# Nanobody design against Si:dkey-33c12.4

The target was Si:dkey-33c12.4, a protein from percomorph fishes, possibly represented here by a single domain.

Target sequence: VIQLDEAFVNMGNRLAASGQYEKAVKCFTEAIKFNPKEFKLFGNRSLCFERLQQYESALTDADVALSMEPNWIKGLFRKGKALCGLKRYYEASLIYKEVLRLESTKKTKV

Starting nanobody: QVQLVESGGGSAQPGGSLRLSCAVSGSILRQAAMGWFRQAPGKQRELVARIWSGDGSTNYADSVKGRFTISRDNGWNTVYLQSNSLKPEDSAVYYCNVFEIDLEGDSVKFYWGQGTQVTVSS

The site was mostly helical. Hydrophobic Phe77, Tyr96, Val99 and Leu100 lay among basic Arg78, Lys81, Lys97 and Lys107, with Thr108 in a nearby loop. Numbering runs sequentially along each chain, without an antibody scheme. All structures and binding effects below were computed, not measured. Each trial mutated the working design, the best nanobody up to that point.

1. Ser53Asn in CDR2 was combined with Ile101Leu and Asp106Pro in CDR3. Ser53 had no steady contact, Ile101 lay against target Phe77, Tyr96, Val99 and Leu100, and Asp106 touched Phe77 and formed salt bridges with Arg78 and Lys81. Incorporating the set sharply reduced predicted affinity. No reliable pose emerged, and no single mutation could be blamed.

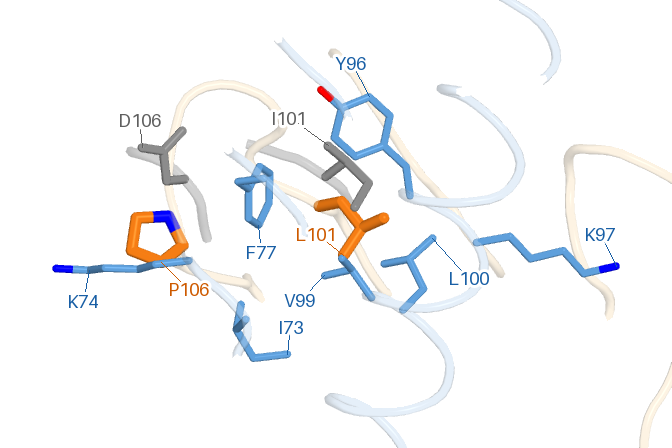
Ile101Leu and Asp106Pro overlaid on the earlier pose near Phe77, Tyr96 and Leu100, with old side chains gray, new ones orange and target residues blue. Throughout, dashed lines are the polar contacts of just the one model drawn; only those that persist from model to model count as bonds in the text.

2. Gln31His, Ser57Asp and Phe99Tyr spanned all three CDRs. Gln31 grazed target Ser93, Tyr96 and Leu100, Ser57 hydrogen-bonded to Lys97, and Phe99 rested on Ser104 and Thr108. The variant was predicted to outperform its parent and became the working design. His31 settled against target Tyr96, Asp57 formed a salt bridge with Lys97, and Tyr99 met Leu100 and Ser104. Ring packing and charge pairing plausibly helped, though their shares were unresolved.

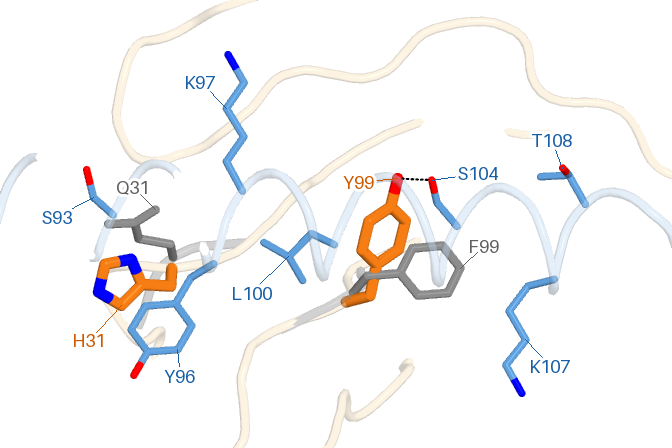
Phe99Tyr and Gln31His near target Tyr96, Leu100 and Ser104.

3. His31Ile, Asp57Ser and Tyr99Phe replaced those same residues, which contacted target Tyr96, Lys97 and the Leu100/Ser104 pair, respectively. Modelled affinity turned out far lower, with no dependable pose. The variant differed from the starting nanobody only by Ile31, hinting that isoleucine suited this position poorly.

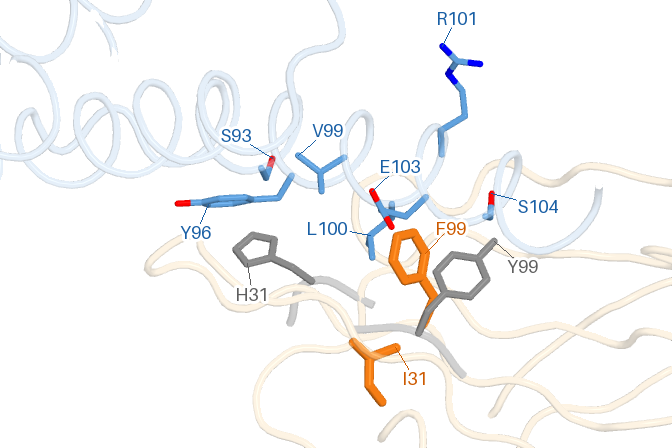
Tyr99Phe and His31Ile overlaid on the earlier pose near target Tyr96, Leu100 and Ser104.

4. Asp106Phe exchanged the acid beside target Phe77, Arg78 and Lys81 for an aromatic ring. The substitution greatly reduced predicted affinity and left the pose uncertain. A neutral ring cannot form salt bridges, which probably outweighed any extra packing.

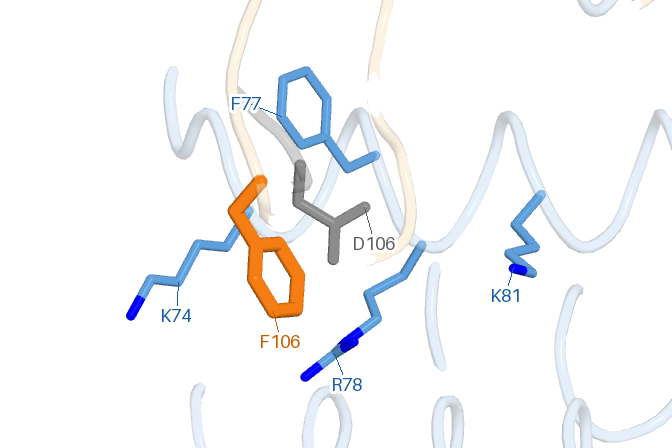
Asp106Phe near target Phe77, Arg78 and Lys81.

5. Ile101Leu, now alone, moved the branch point of the side chain facing target Phe77, Tyr96, Val99 and Leu100. Incorporating it lowered computed affinity. Leucine kept those partners, but binder Leu103 lost its packing against target Lys81. Shape apparently mattered even at equal size.

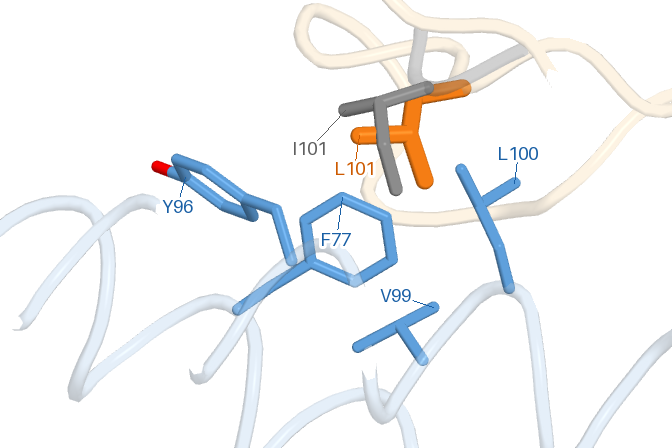
Ile101Leu among target Phe77, Tyr96, Val99 and Leu100.

6. Asp55Pro, Tyr99Phe and Asp106Ser came together. Asp55 in CDR2 paired with target Lys97, Tyr99 touched Leu100 and Ser104, and Asp106 paired with Arg78 and Lys81. The set was predicted to underperform the working design badly. It could not be placed reliably, plausibly because both acids were gone.

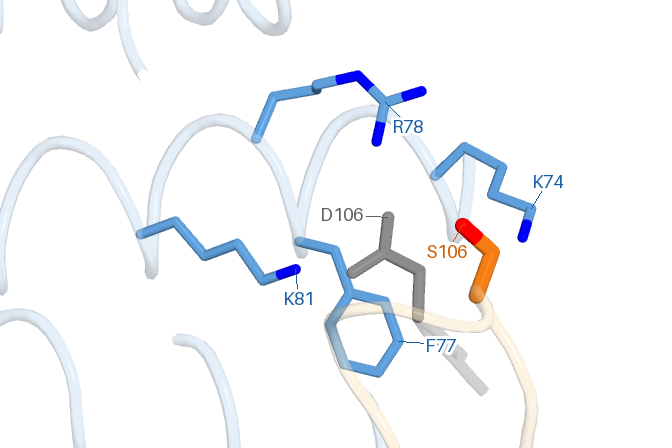
Asp106Ser overlaid on the earlier pose near target Phe77, Arg78 and Lys81.

7. Asp102Gly removed a CDR3 side chain that only brushed target Phe77. Expected affinity turned out lower. Gly102 made no steady contact, and binder Leu103 lost its hold on target Phe77 and Lys81. Binder Arg45 reached target Val110, and the backbone of binder Glu104 bonded to Lys81, without compensating. Aspartate may have helped to shape the loop.

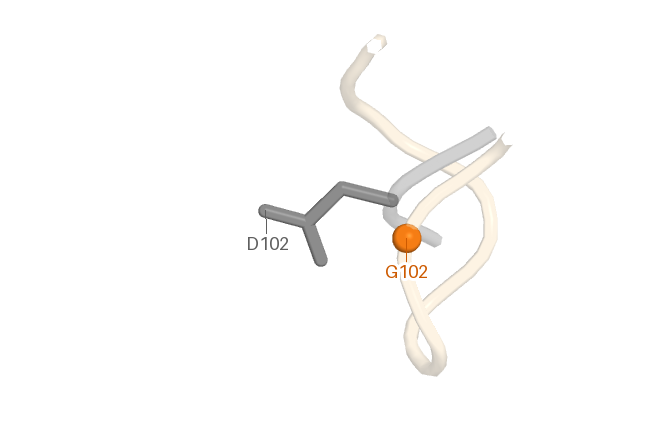
Asp102Gly, with no target residue close enough to draw.

8. Asp55Asn and Asp57Thr neutralized the partners of target Lys97. Alongside them, Leu103Tyr enlarged a CDR3 residue that nestled against target Phe77, Lys81 and Tyr96 and hydrogen-bonded to Lys81 through its backbone. The substitutions severely reduced modelled affinity and gave no trustworthy pose. Lost charge, added bulk or both could have been responsible.

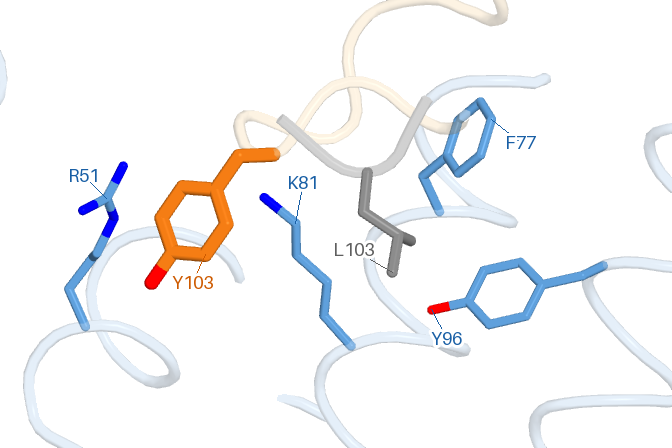
Leu103Tyr near target Phe77, Lys81 and Tyr96.

9. Asp55His changed a partner of target Lys97, while Ile101Ala and Leu103Val shortened side chains covering target Phe77 and Tyr96. Incorporating all three cut predicted affinity steeply, and no clear binding mode remained. Smaller residues may have left the hydrophobic patch underfilled, although the lost acid confounded that reading.

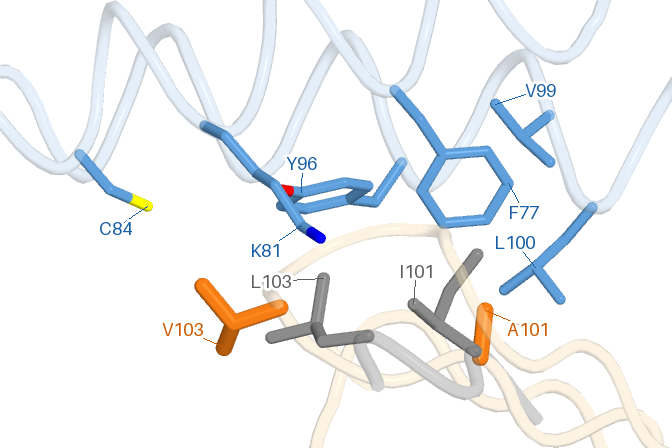
Leu103Val and Ile101Ala overlaid on the earlier pose near target Phe77, Tyr96 and Leu100.

10. Gly105Ser added a small side chain at a CDR3 position without steady target contact. The variant roughly matched the working design in the predictions and was not kept. Serine also stayed clear of the target, which probably explained the tolerance.

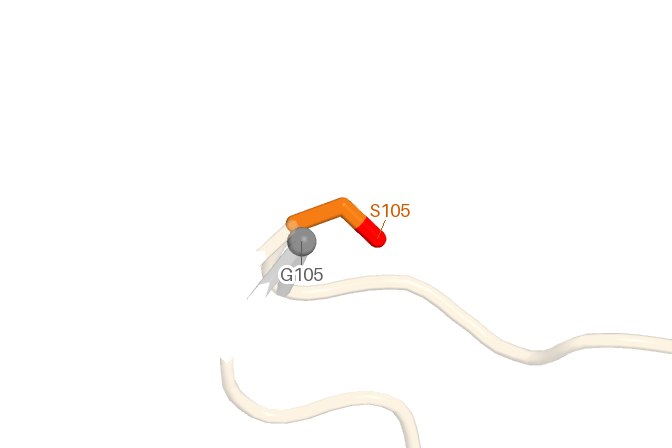
Gly105Ser, with no target residue within drawing range.

11. Val108Ile added one carbon to a CDR3 residue resting on target Leu100 and Glu103. Computed affinity turned out much lower, and the pose was unreliable. The space may have been too tight for anything beyond valine.

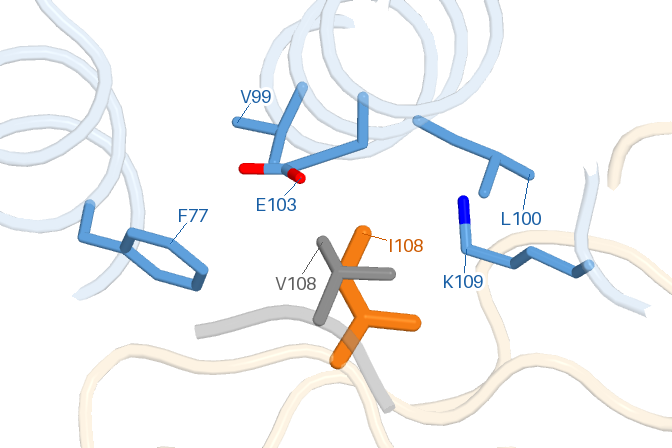
Val108Ile near target Val99, Leu100 and Glu103.

12. Tyr99Leu replaced the ring lying against target Leu100 and Ser104 with an aliphatic side chain. The substitution strongly reduced predicted affinity in this background. No convincing pose was available to explain why.

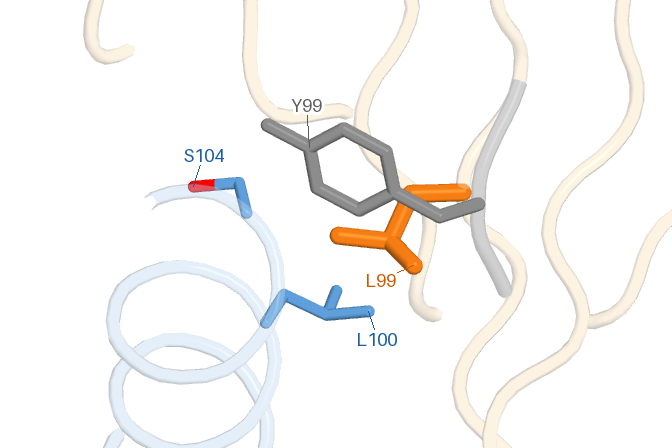
Tyr99Leu overlaid on the earlier pose near target Leu100 and Ser104.

13. Asp55Asn, Ile101Pro and Phe110Leu altered, respectively, a salt bridge to target Lys97, the packing around Phe77 and Leu100, and a CDR3 ring against Glu103 and Lys107. Incorporating them was expected to weaken binding greatly. The pose was undefined. Proline could have distorted the loop, but its effect was not isolated.

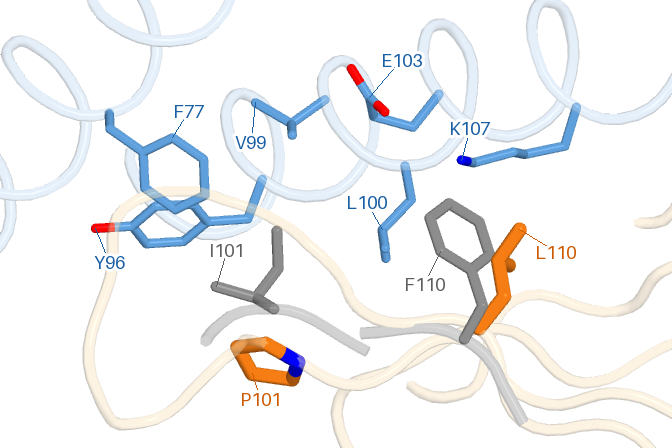
Ile101Pro and Phe110Leu overlaid on the earlier pose near target Phe77, Leu100 and Lys107.

14. Glu100Lys, Asp102Ser and Val108Ile all fell in CDR3. Glu100 and Asp102 skimmed target Leu100 and Phe77, respectively, while Val108 met Leu100 and Glu103. The set fell far short of the working design in predicted binding and lacked a reliable pose. Val108Ile had done as much alone, so little was learned about the others.

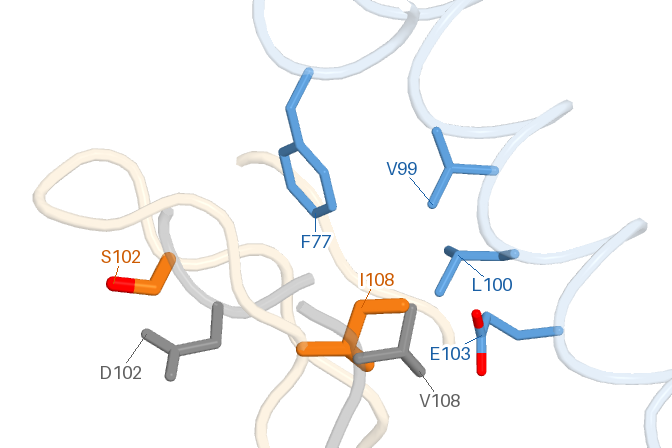
Val108Ile and Asp102Ser near target Phe77, Leu100 and Glu103.

15. Asp102Gly and Ser107Val changed residues at the fringe of target Phe77, and Val108Tyr put a ring where valine met Leu100 and Glu103. Modelled affinity turned out far lower, with no settled pose. This was consistent with crowding at binder position 108, though Asp102Gly had also been unfavorable alone.

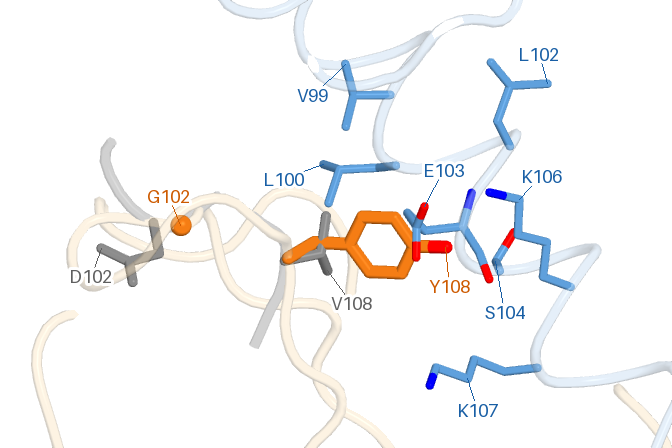
Val108Tyr and Asp102Gly overlaid on the earlier pose near target Leu100, Glu103 and Lys107.

16. Phe110Asn exchanged the ring against target Glu103 and Lys107 for a small amide. The substitution enhanced predicted affinity and entered the working design. Asn110 only grazed target Lys107, so new contacts did not explain the gain. A polar group may simply have suited these charged neighbors better.

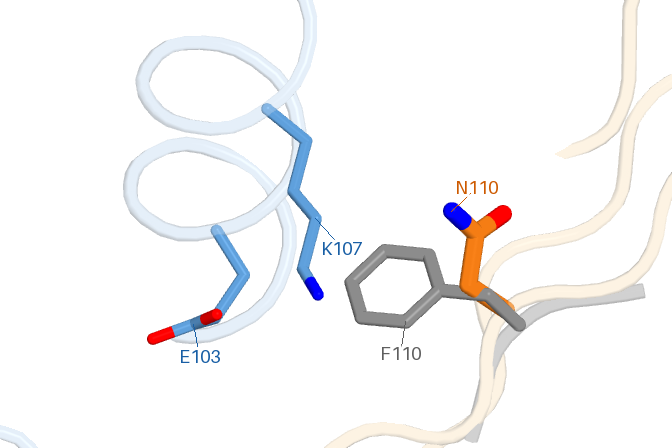
Phe110Asn near target Glu103 and Lys107.

17. Asp106Tyr placed a phenol where the acid had touched target Phe77 and paired with Arg78 and Lys81. Incorporating it sharply lowered computed affinity and left no credible pose. As with phenylalanine, the missing negative charge was the likely cause.

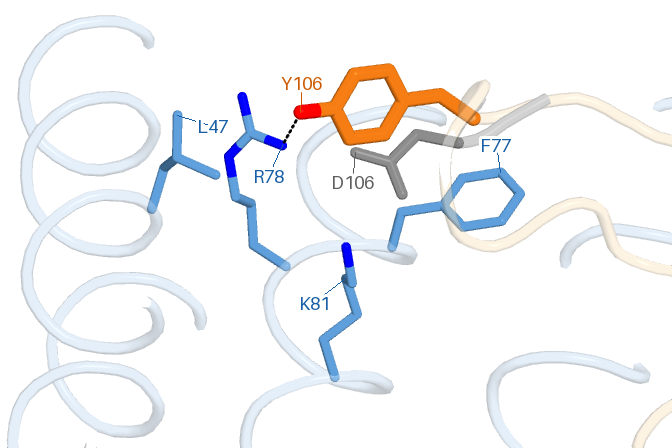
Asp106Tyr near target Phe77, Arg78 and Lys81.

18. Gly54Asn added an amide at a CDR2 position with no steady target contact. The variant was predicted to outperform the working design and replaced it. Asn54 hydrogen-bonded to the backbone and side chain of target Ser93 and leaned on Lys97, apparently extending the interface.

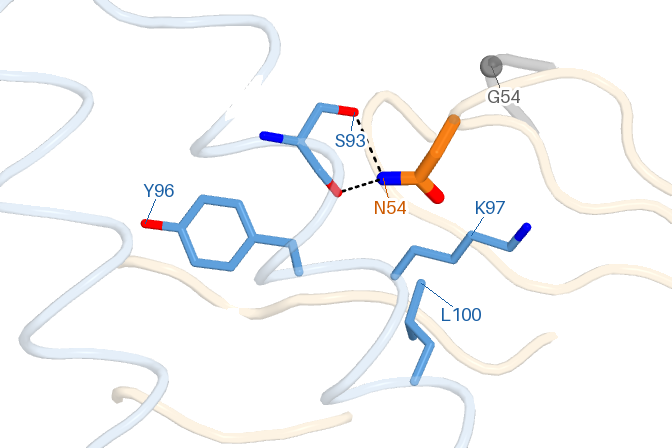
Gly54Asn near target Ser93, Tyr96 and Lys97.

19. Tyr99Leu was tried again, now with Asn54 and Asn110 present and tyrosine touching target Glu103 and Ser104. Predicted affinity turned out higher, and the mutation was kept. Leu99 lay against target Ser104, Lys107 and Thr108. Binder Val108 gained packing on target Leu100 and Lys107, and Asn110 bonded to the Lys107 backbone, while hydrogen bonds from binder Arg50 to Ser104 and Asn54 to Ser93 were lost. The contrast with trial 12 suggested that leucine depended on one or both asparagines, perhaps using room vacated by binder Phe110.

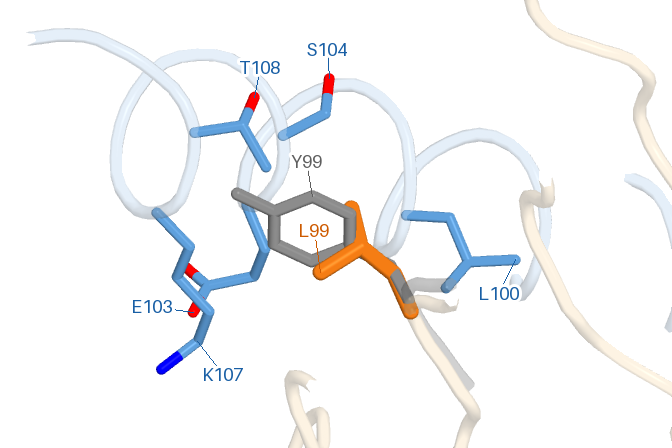
Tyr99Leu near target Ser104, Lys107 and Thr108.

This last variant was the best overall, predicted to bind far better than the start, with a confidently modelled interface. Its net mutations were Gln31His, Gly54Asn, Ser57Asp, Phe99Leu and Phe110Asn.

Final nanobody: QVQLVESGGGSAQPGGSLRLSCAVSGSILRHAAMGWFRQAPGKQRELVARIWSNDGDTNYADSVKGRFTISRDNGWNTVYLQSNSLKPEDSAVYYCNVLEIDLEGDSVKNYWGQGTQVTVSS

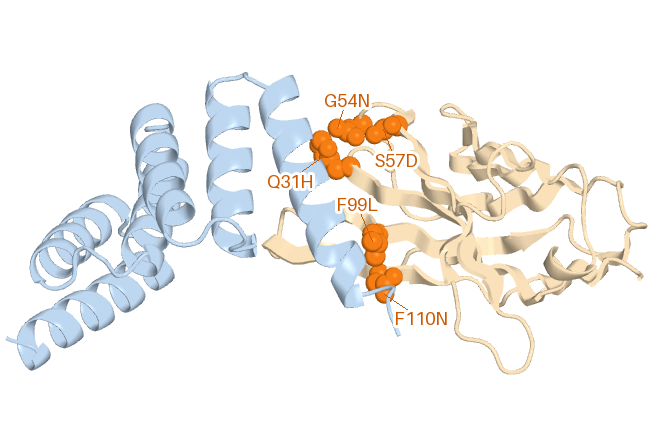
The final complex, with the target pale blue, the binder pale orange and side chains differing from the start as orange spheres.

The predictions favored closely fitted aliphatic side chains at the center of this site: binder Ile101 and Leu103 over target Phe77 and Tyr96, and binder Val108 against target Leu100. They also favored acids facing the target's basic residues. The evidence was clearest for Asp106 against Arg78 and Lys81, since Asp55 and Asp57, both paired with Lys97, were only changed in combinations.

Around this core, the preferred binder had Trp52 over target Lys97 and Leu100, His31 by Tyr96, and small amides at its own positions 54 and 110. Leucine at binder position 99 was favored only once those amides were present. The predictions argued against replacing Asp106 with a neutral ring, enlarging Val108, reshaping Ile101 or putting glycine at binder position 102.